Scientist: The surface this nanobody covers is mainly a helix and a neighbouring strand of an HPF/RaiA family ribosome-associated protein from Bacteroidota.

The target is: MEILINSDNEVKMDQAGKDYFRAELQDSLKRFEDYVTRFEVYFSDETSNKDTPGDQKCVIEARIKGRNPEIVTSHASAQKAAFDASIDKIRTVLDRVIDQQRGH

The starting nanobody is: QVQLVESGGGLVQPGGSLRLSCAASGFPSDSLVILAMGWFRQAPGQGLEAVAAIYIYSGRTYYADSVKGRFTISRDNSKNTLYLQMNSLRAEDTAVYYCAAEVLYVGGPFYSEYYWGQGTLVTVSS

Computed backbone of the complex, before any changes:
Amino acid sequence: MEILINSDNEVKMDQAGKDYFRAELQDSLKRFEDYVTRFEVYFSDETSNKDTPGDQKCVIEARIKGRNPEIVTSHASAQKAAFDASIDKIRTVLDRVIDQQRGH
Amino acid sequence: QVQLVESGGGLVQPGGSLRLSCAASGFPSDSLVILAMGWFRQAPGQGLEAVAAIYIYSGRTYYADSVKGRFTISRDNSKNTLYLQMNSLRAEDTAVYYCAAEVLYVGGPFYSEYYWGQGTLVTVSS
């Protein structure tokens, strides 16, 4: 299971930060490793687009074996909060994908 | 047909309390899953501000810094009802409050949509 952590030019994240989120993702989503080939995480700062209090954005894309990818997006005031929200959403999505693939 | 209906707004003095409710209908459904629910507010002449959210899988909550310690979001799973308990209200809390839900459709290709209530006015004034 491959995990890629990406940030745009407006979000500076060093290797320690990327390692932290990679480990958190692996711990949270390990049970999907037989179904998902790759997770991609995108962090961005959305302050310039809106007058919203949540200015950090986290997108998680799951590339699923034999199926179109699934994508979730969350906004929060901090990177960790946006990430945690997206983890929560992608778990729900992937549980439903597995149920669908098992014919349930 | 997902519908969200807010109630509980009104006029209150500074330091007072209100409890907002959001009744969600169109659930349960074999083709719909709620991913998150939350409250947003918009003061006159201001942008929309996220106030609080609850993420359904984990039950994790989020609060804007401006309301931490004063507001509490909660959900009654059996009634599909979202609540916002607002304590120690201040004049700057005056706004139209909107309930919102992110809903995943699973009856065909997966996609999500946001649903919004019509809003309920909260006025904090002496």

Colleague: Numbering runs sequentially along each chain, without an antibody scheme. All structures and binding effects are computed predictions, not measurements.

Scientist: In the binder's CDR3, F110 rests against target E70, V93, R96, V97 and Q100. What does F110M do?

Colleague: Predicted affinity decreases, and no reliable pose emerges. This arrangement probably needs the ring's broad surface.

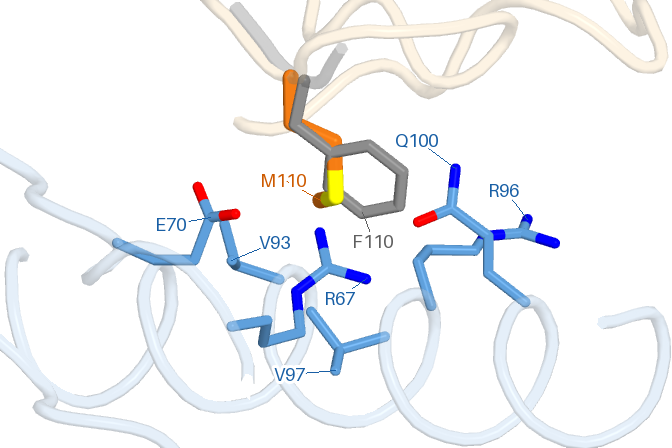
F110M near target E70, V93 and R96, with the old side chain gray, the new orange and the target blue. Throughout, dashed lines are the polar contacts of just the one model drawn; the description keeps to bonds found in a majority of the models.

Scientist: And L104V, where the CDR3 leucine packs against target V93?

Colleague: Predicted affinity rises sharply, making this the best design so far. Valine only grazes V93, but the binder shifts: CDR1 gains hydrogen bonds to target R96 and Q100, while F110 now lies against target P69 and I71. The shorter side chain may permit that repositioning.

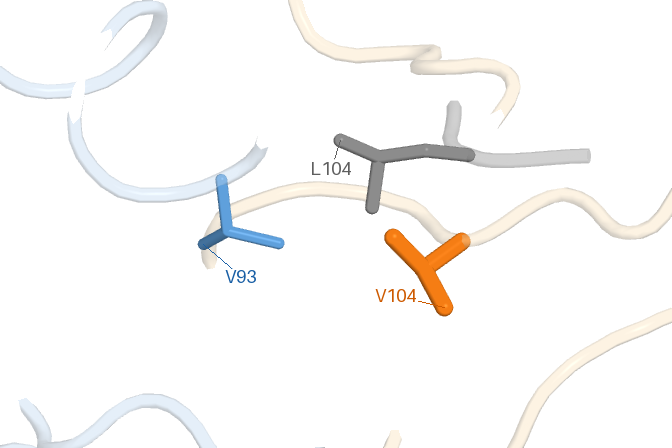
L104V beside target V93.

Scientist: CDR1's D30 now has a backbone hydrogen bond with target R96. What about D30S?

Colleague: Predicted affinity holds steady, so D30 stays. The bond survives, apparently without needing the carboxylate.

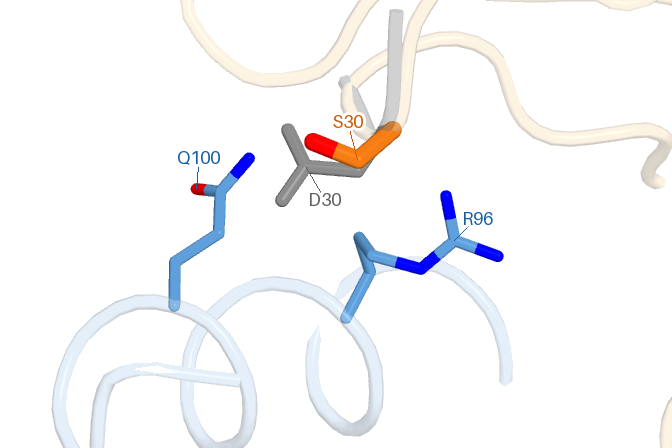
D30S near target R96 and Q100.

Scientist: V33Y+Y57Q? CDR1's V33 touches target T92 and R96. CDR2's Y57 lies against target D88 and R91, with a hydrogen bond to R31 and a backbone one with D88.

Colleague: That variant is predicted to bind far more weakly, with no dependable pose. Crowding at 33 or lost packing at 57 could be responsible.

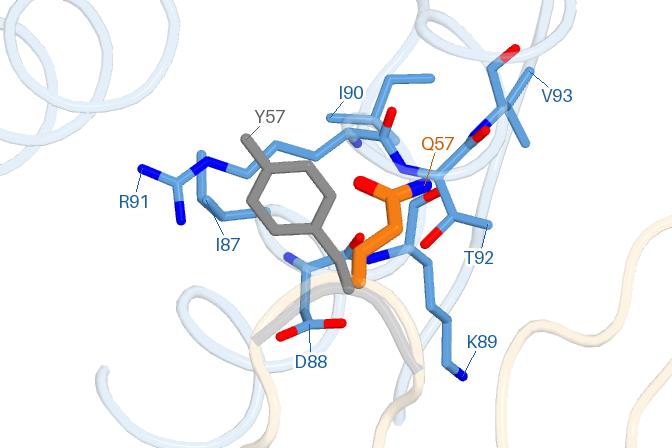
Y57Q overlaid on the earlier pose, near target D88 and R91.

Scientist: What about Y55R+G59T in CDR2? Y55 covers target A85, D88 and K89, while G59 has no lasting contact.

Colleague: Predicted affinity falls steeply, and placement becomes uncertain. Arginine may repel K89, or threonine may strain the loop.

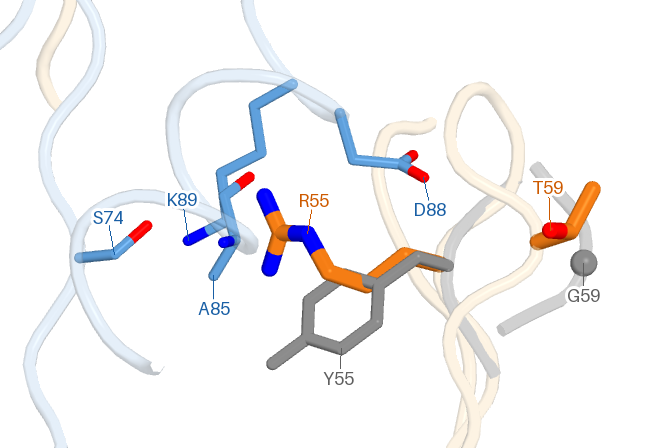
Y55R+G59T overlaid on the earlier pose, near target A85, D88 and K89.

Scientist: Y57N+E102Q replaces the tyrosine beside target R91 and the CDR3 glutamate that forms a salt bridge with target K89. What happens?

Colleague: It underperforms badly in silico, without a convincing pose. Losing the charge pair is a plausible cause, though both substitutions could contribute.

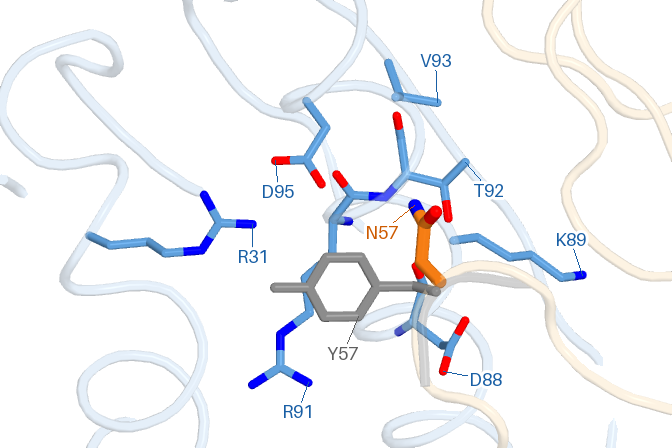
Y57N overlaid on the earlier pose, near target D88 and R91.

Scientist: And V33S+Y57S, at those positions against the target helix?

Colleague: Predicted affinity decreases greatly, leaving no trustworthy pose. Serines probably offer too little packing surface.

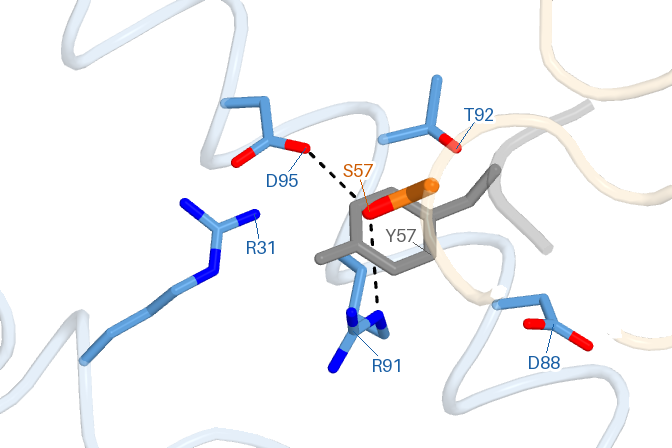
Y57S near target R31, D88 and R91.

Scientist: How about Y57W+F110Y, changing the rings at target D88 and R91, and at P69 and I71?

Colleague: Predicted affinity is about level, and neither is kept. W57 retains its packing, adds target T92 and hydrogen-bonds to D95, while Y110 keeps the same partners. Both sites seem to accept another aromatic.

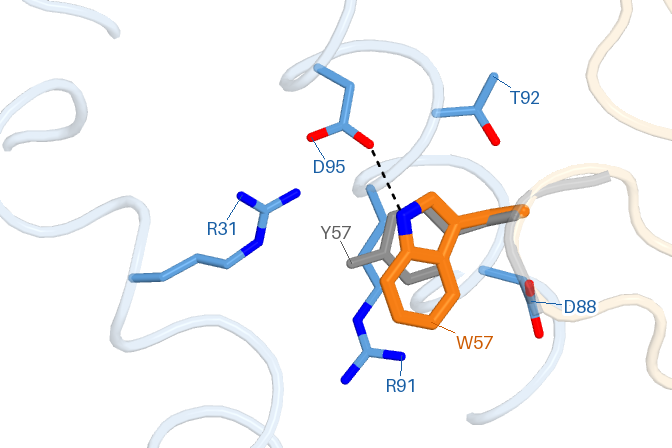
Y57W near target R91, T92 and D95.

Scientist: L32Q+Y57D? Besides that helix-facing tyrosine, it changes CDR1's L32, which has a backbone hydrogen bond with target R96.

Colleague: It is predicted to bind more weakly. Q32 preserves that bond. D57 forms a salt bridge with target R91 but approaches D95, so repulsion may offset the gain. Binder S31 also loses its bond to target Q100.

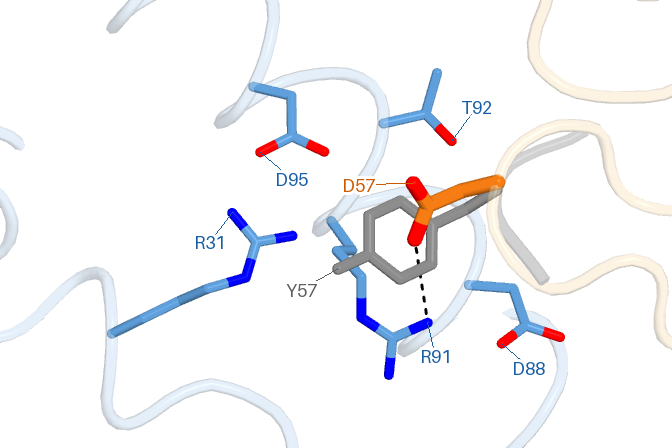
Y57D near target R91 and D95.

Scientist: What does Y57N+F110L do, replacing the rings against target R91 and I71?

Colleague: Predicted affinity barely moves, so neither carries forward. N57 hydrogen-bonds to target R91 and D95, and L110 covers P69 and I71. Since asparagine is tolerated here, E102Q looks the likelier cause of the earlier drop.

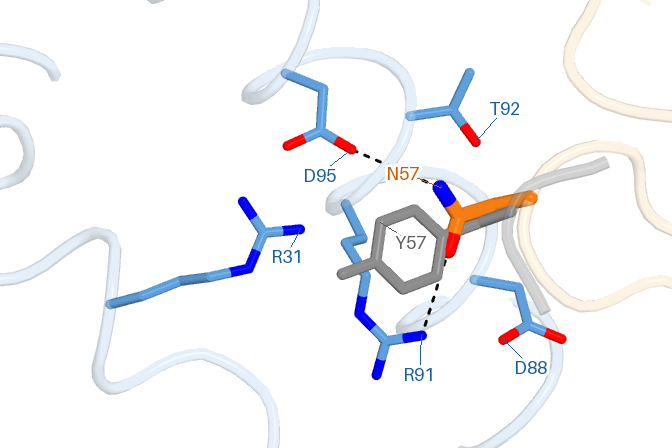
Y57N near target D88, R91 and D95.

Scientist: CDR3's V106 leans on target R96. What about V106T?

Colleague: Predicted affinity falls. Threonine contacts target V97 instead, and hydrogen bonds to target Q100 and D88 disappear elsewhere. Its hydroxyl may suit arginine's hydrocarbon stem less well than a methyl does.

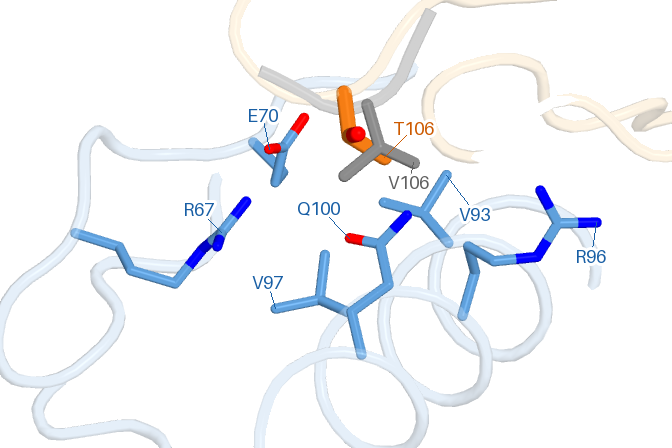
V106T near target R96 and V97.

Scientist: And L35Y+Y57R? CDR1's L35 sits against target K89 and T92, and Y57 against R91.

Colleague: The variant underperforms severely in silico, with no settled pose. Tyrosine might crowd the helix, and arginine might repel R91.

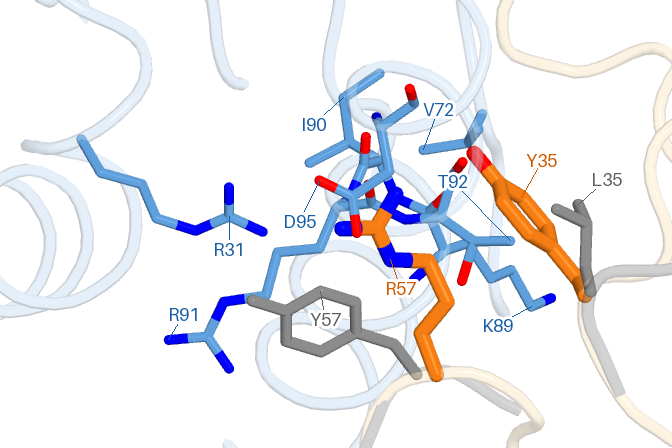
L35Y+Y57R overlaid on the earlier pose, near target K89, R91 and T92.

Scientist: P28T+F110M? CDR1's P28 has no persistent contact, and F110 still touches target P69 and I71.

Colleague: Predicted affinity increases, and both join V104 in the best design so far. T28 makes no steady contact and M110 keeps the same partners, so the contacts don't explain the gain. Methionine meets a different patch than in the starting pose, perhaps why it is now acceptable.

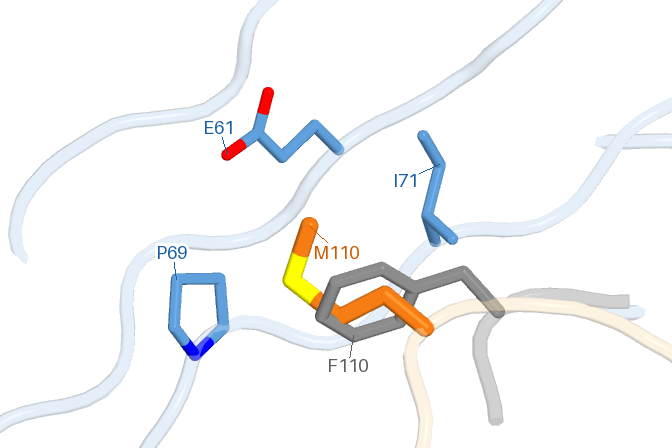
F110M near target P69 and I71.

Scientist: What about Y57I alone, where tyrosine still lies along target D88 and R91?

Colleague: Predicted affinity falls a long way. Isoleucine touches target T92 instead, and the backbone bonds linking binder 57 and 58 with D88 vanish. Its branched, nonpolar shape may fit this charged patch poorly.

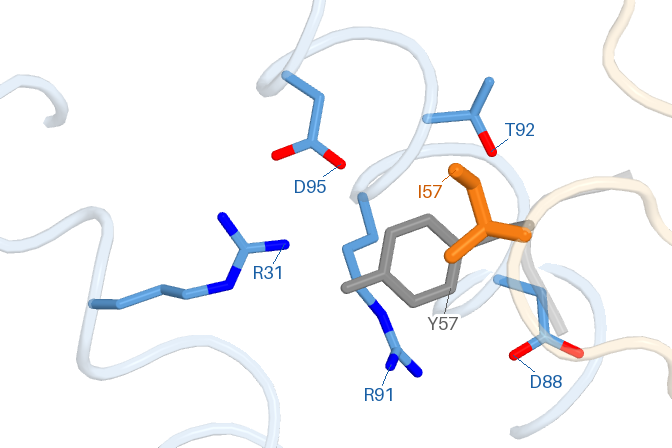
Y57I near target D88, R91 and T92.

Scientist: In CDR3, V104 grazes target V93, and Y105 grazes target E70. What does V104Y+Y105F do?

Colleague: It is predicted to bind more tightly and becomes the best design so far. Y104 packs against target E70, I71 and V93, hydrogen-bonding to E70 and the I71 backbone. F105 still only brushes E70, so Y104 probably contributes more, though the substitutions come together.

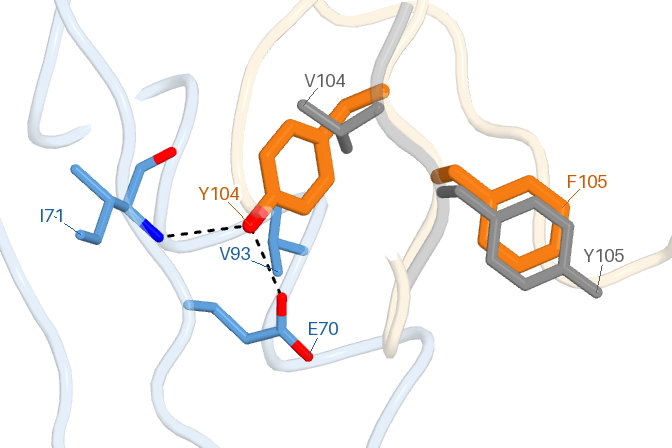
V104Y+Y105F near target E70, I71 and V93.

Scientist: Y55F+V106T? Y55 covers target A85, D88 and K89, and V106 now touches V93 and R96.

Colleague: Predicted affinity decreases sharply. F55 keeps its packing, while T106 meets target R96 and V97 and hydrogen-bonds to Q100. CDR2's backbone bonds with target D88 are lost, as with V106T alone, so threonine probably shares the blame.

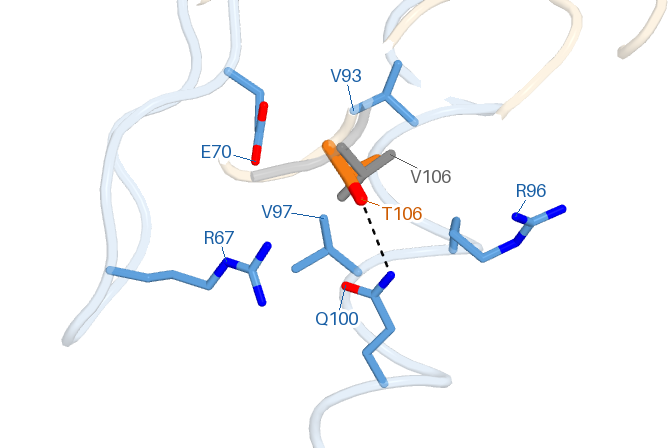
V106T near target R96, V97 and Q100.

Scientist: And L35D+Y55W, where both old residues touch target K89?

Colleague: Much weaker binding is predicted, with no credible pose. Burying a carboxylate could be costly, and tryptophan may be too bulky.

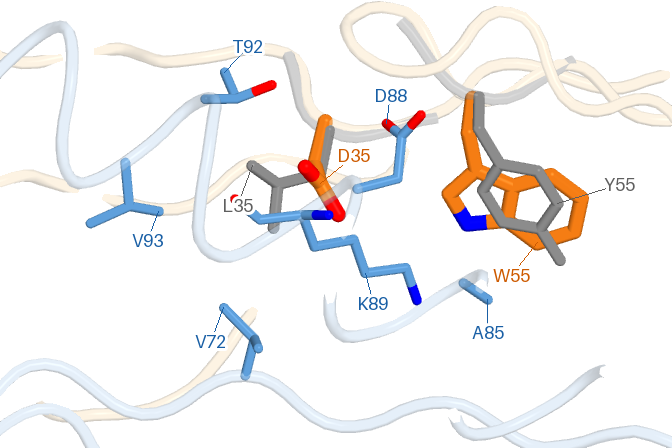
L35D+Y55W overlaid on the earlier pose, near target A85, K89 and T92.

Scientist: D30S+G107K? D30 has its backbone bond with target R96, and CDR3's G107 has one with target E70.

Colleague: Predicted affinity falls heavily. S30 keeps its bond and adds one with target Q100, but K107 loses the E70 bond and merely skims target R67 and Q100. D30S alone is neutral in the earlier background, which points toward the glycine substitution.

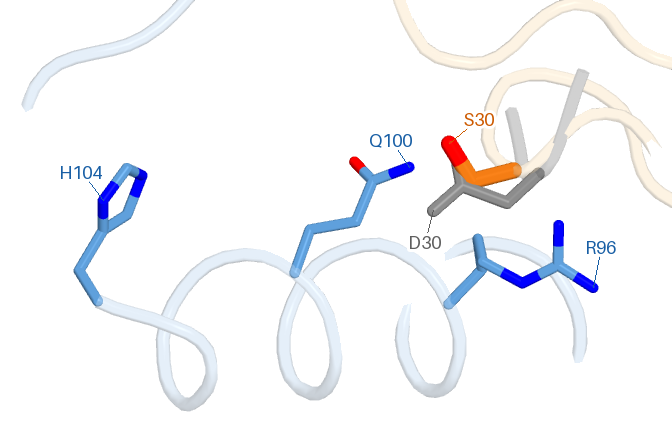
D30S near target R96, Q100 and H104.

Scientist: What about I56L+Y104F? CDR2's I56 hardly reaches target D88, while Y104 hydrogen-bonds to target E70 and I71.

Colleague: It underperforms by a wide margin in silico. L56 remains peripheral. F104 still packs against target I71 and V93 but loses the hydrogen bonds, suggesting the hydroxyl matters, although I56L may contribute.

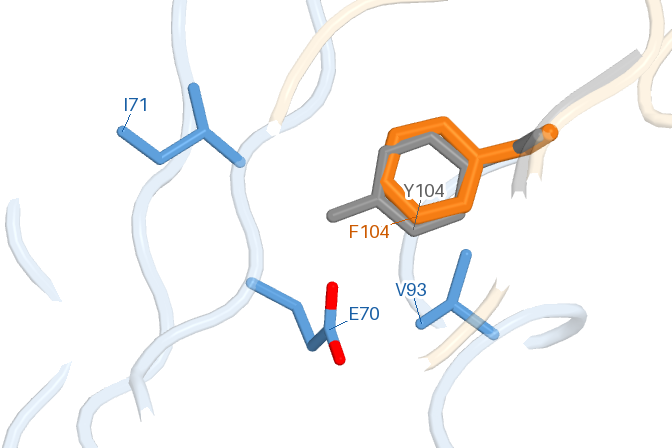
Y104F near target E70, I71 and V93.

Scientist: Which design is best overall?

Colleague: The one carrying P28T+L104Y+Y105F+F110M, predicted to bind far more tightly than the start, with a confidently modelled interface.

Its sequence is: QVQLVESGGGLVQPGGSLRLSCAASGFTSDSLVILAMGWFRQAPGQGLEAVAAIYIYSGRTYYADSVKGRFTISRDNSKNTLYLQMNSLRAEDTAVYYCAAEVYFVGGPMYSEYYWGQGTLVTVSS

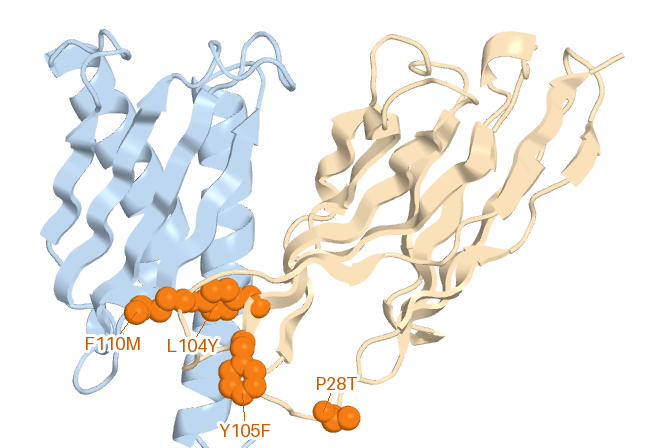
The final complex, target pale blue and binder pale orange, with side chains that differ from the start as orange spheres.

Scientist: So what does this target want from a binder?

Colleague: Along the target helix, the predictions favor nonpolar packing from binder V33, L35 and V106, tyrosine at 55, and E102's negative charge opposite target K89. They also favor keeping CDR1's hydrogen bonds with target R96 and Q100, and CDR2's with D88. Binder position 57 appears to suit side chains that both pack and can hydrogen-bond: tyrosine or, in paired substitutions, tryptophan or asparagine.

At the target strand, they favor binder Y104 bonding to E70 and I71, glycine at 107, and a hydrophobic side chain such as methionine at 110. They disfavor isoleucine at 57 and threonine at 106 and, less certainly, new charges at 35, 55, 57 or 107.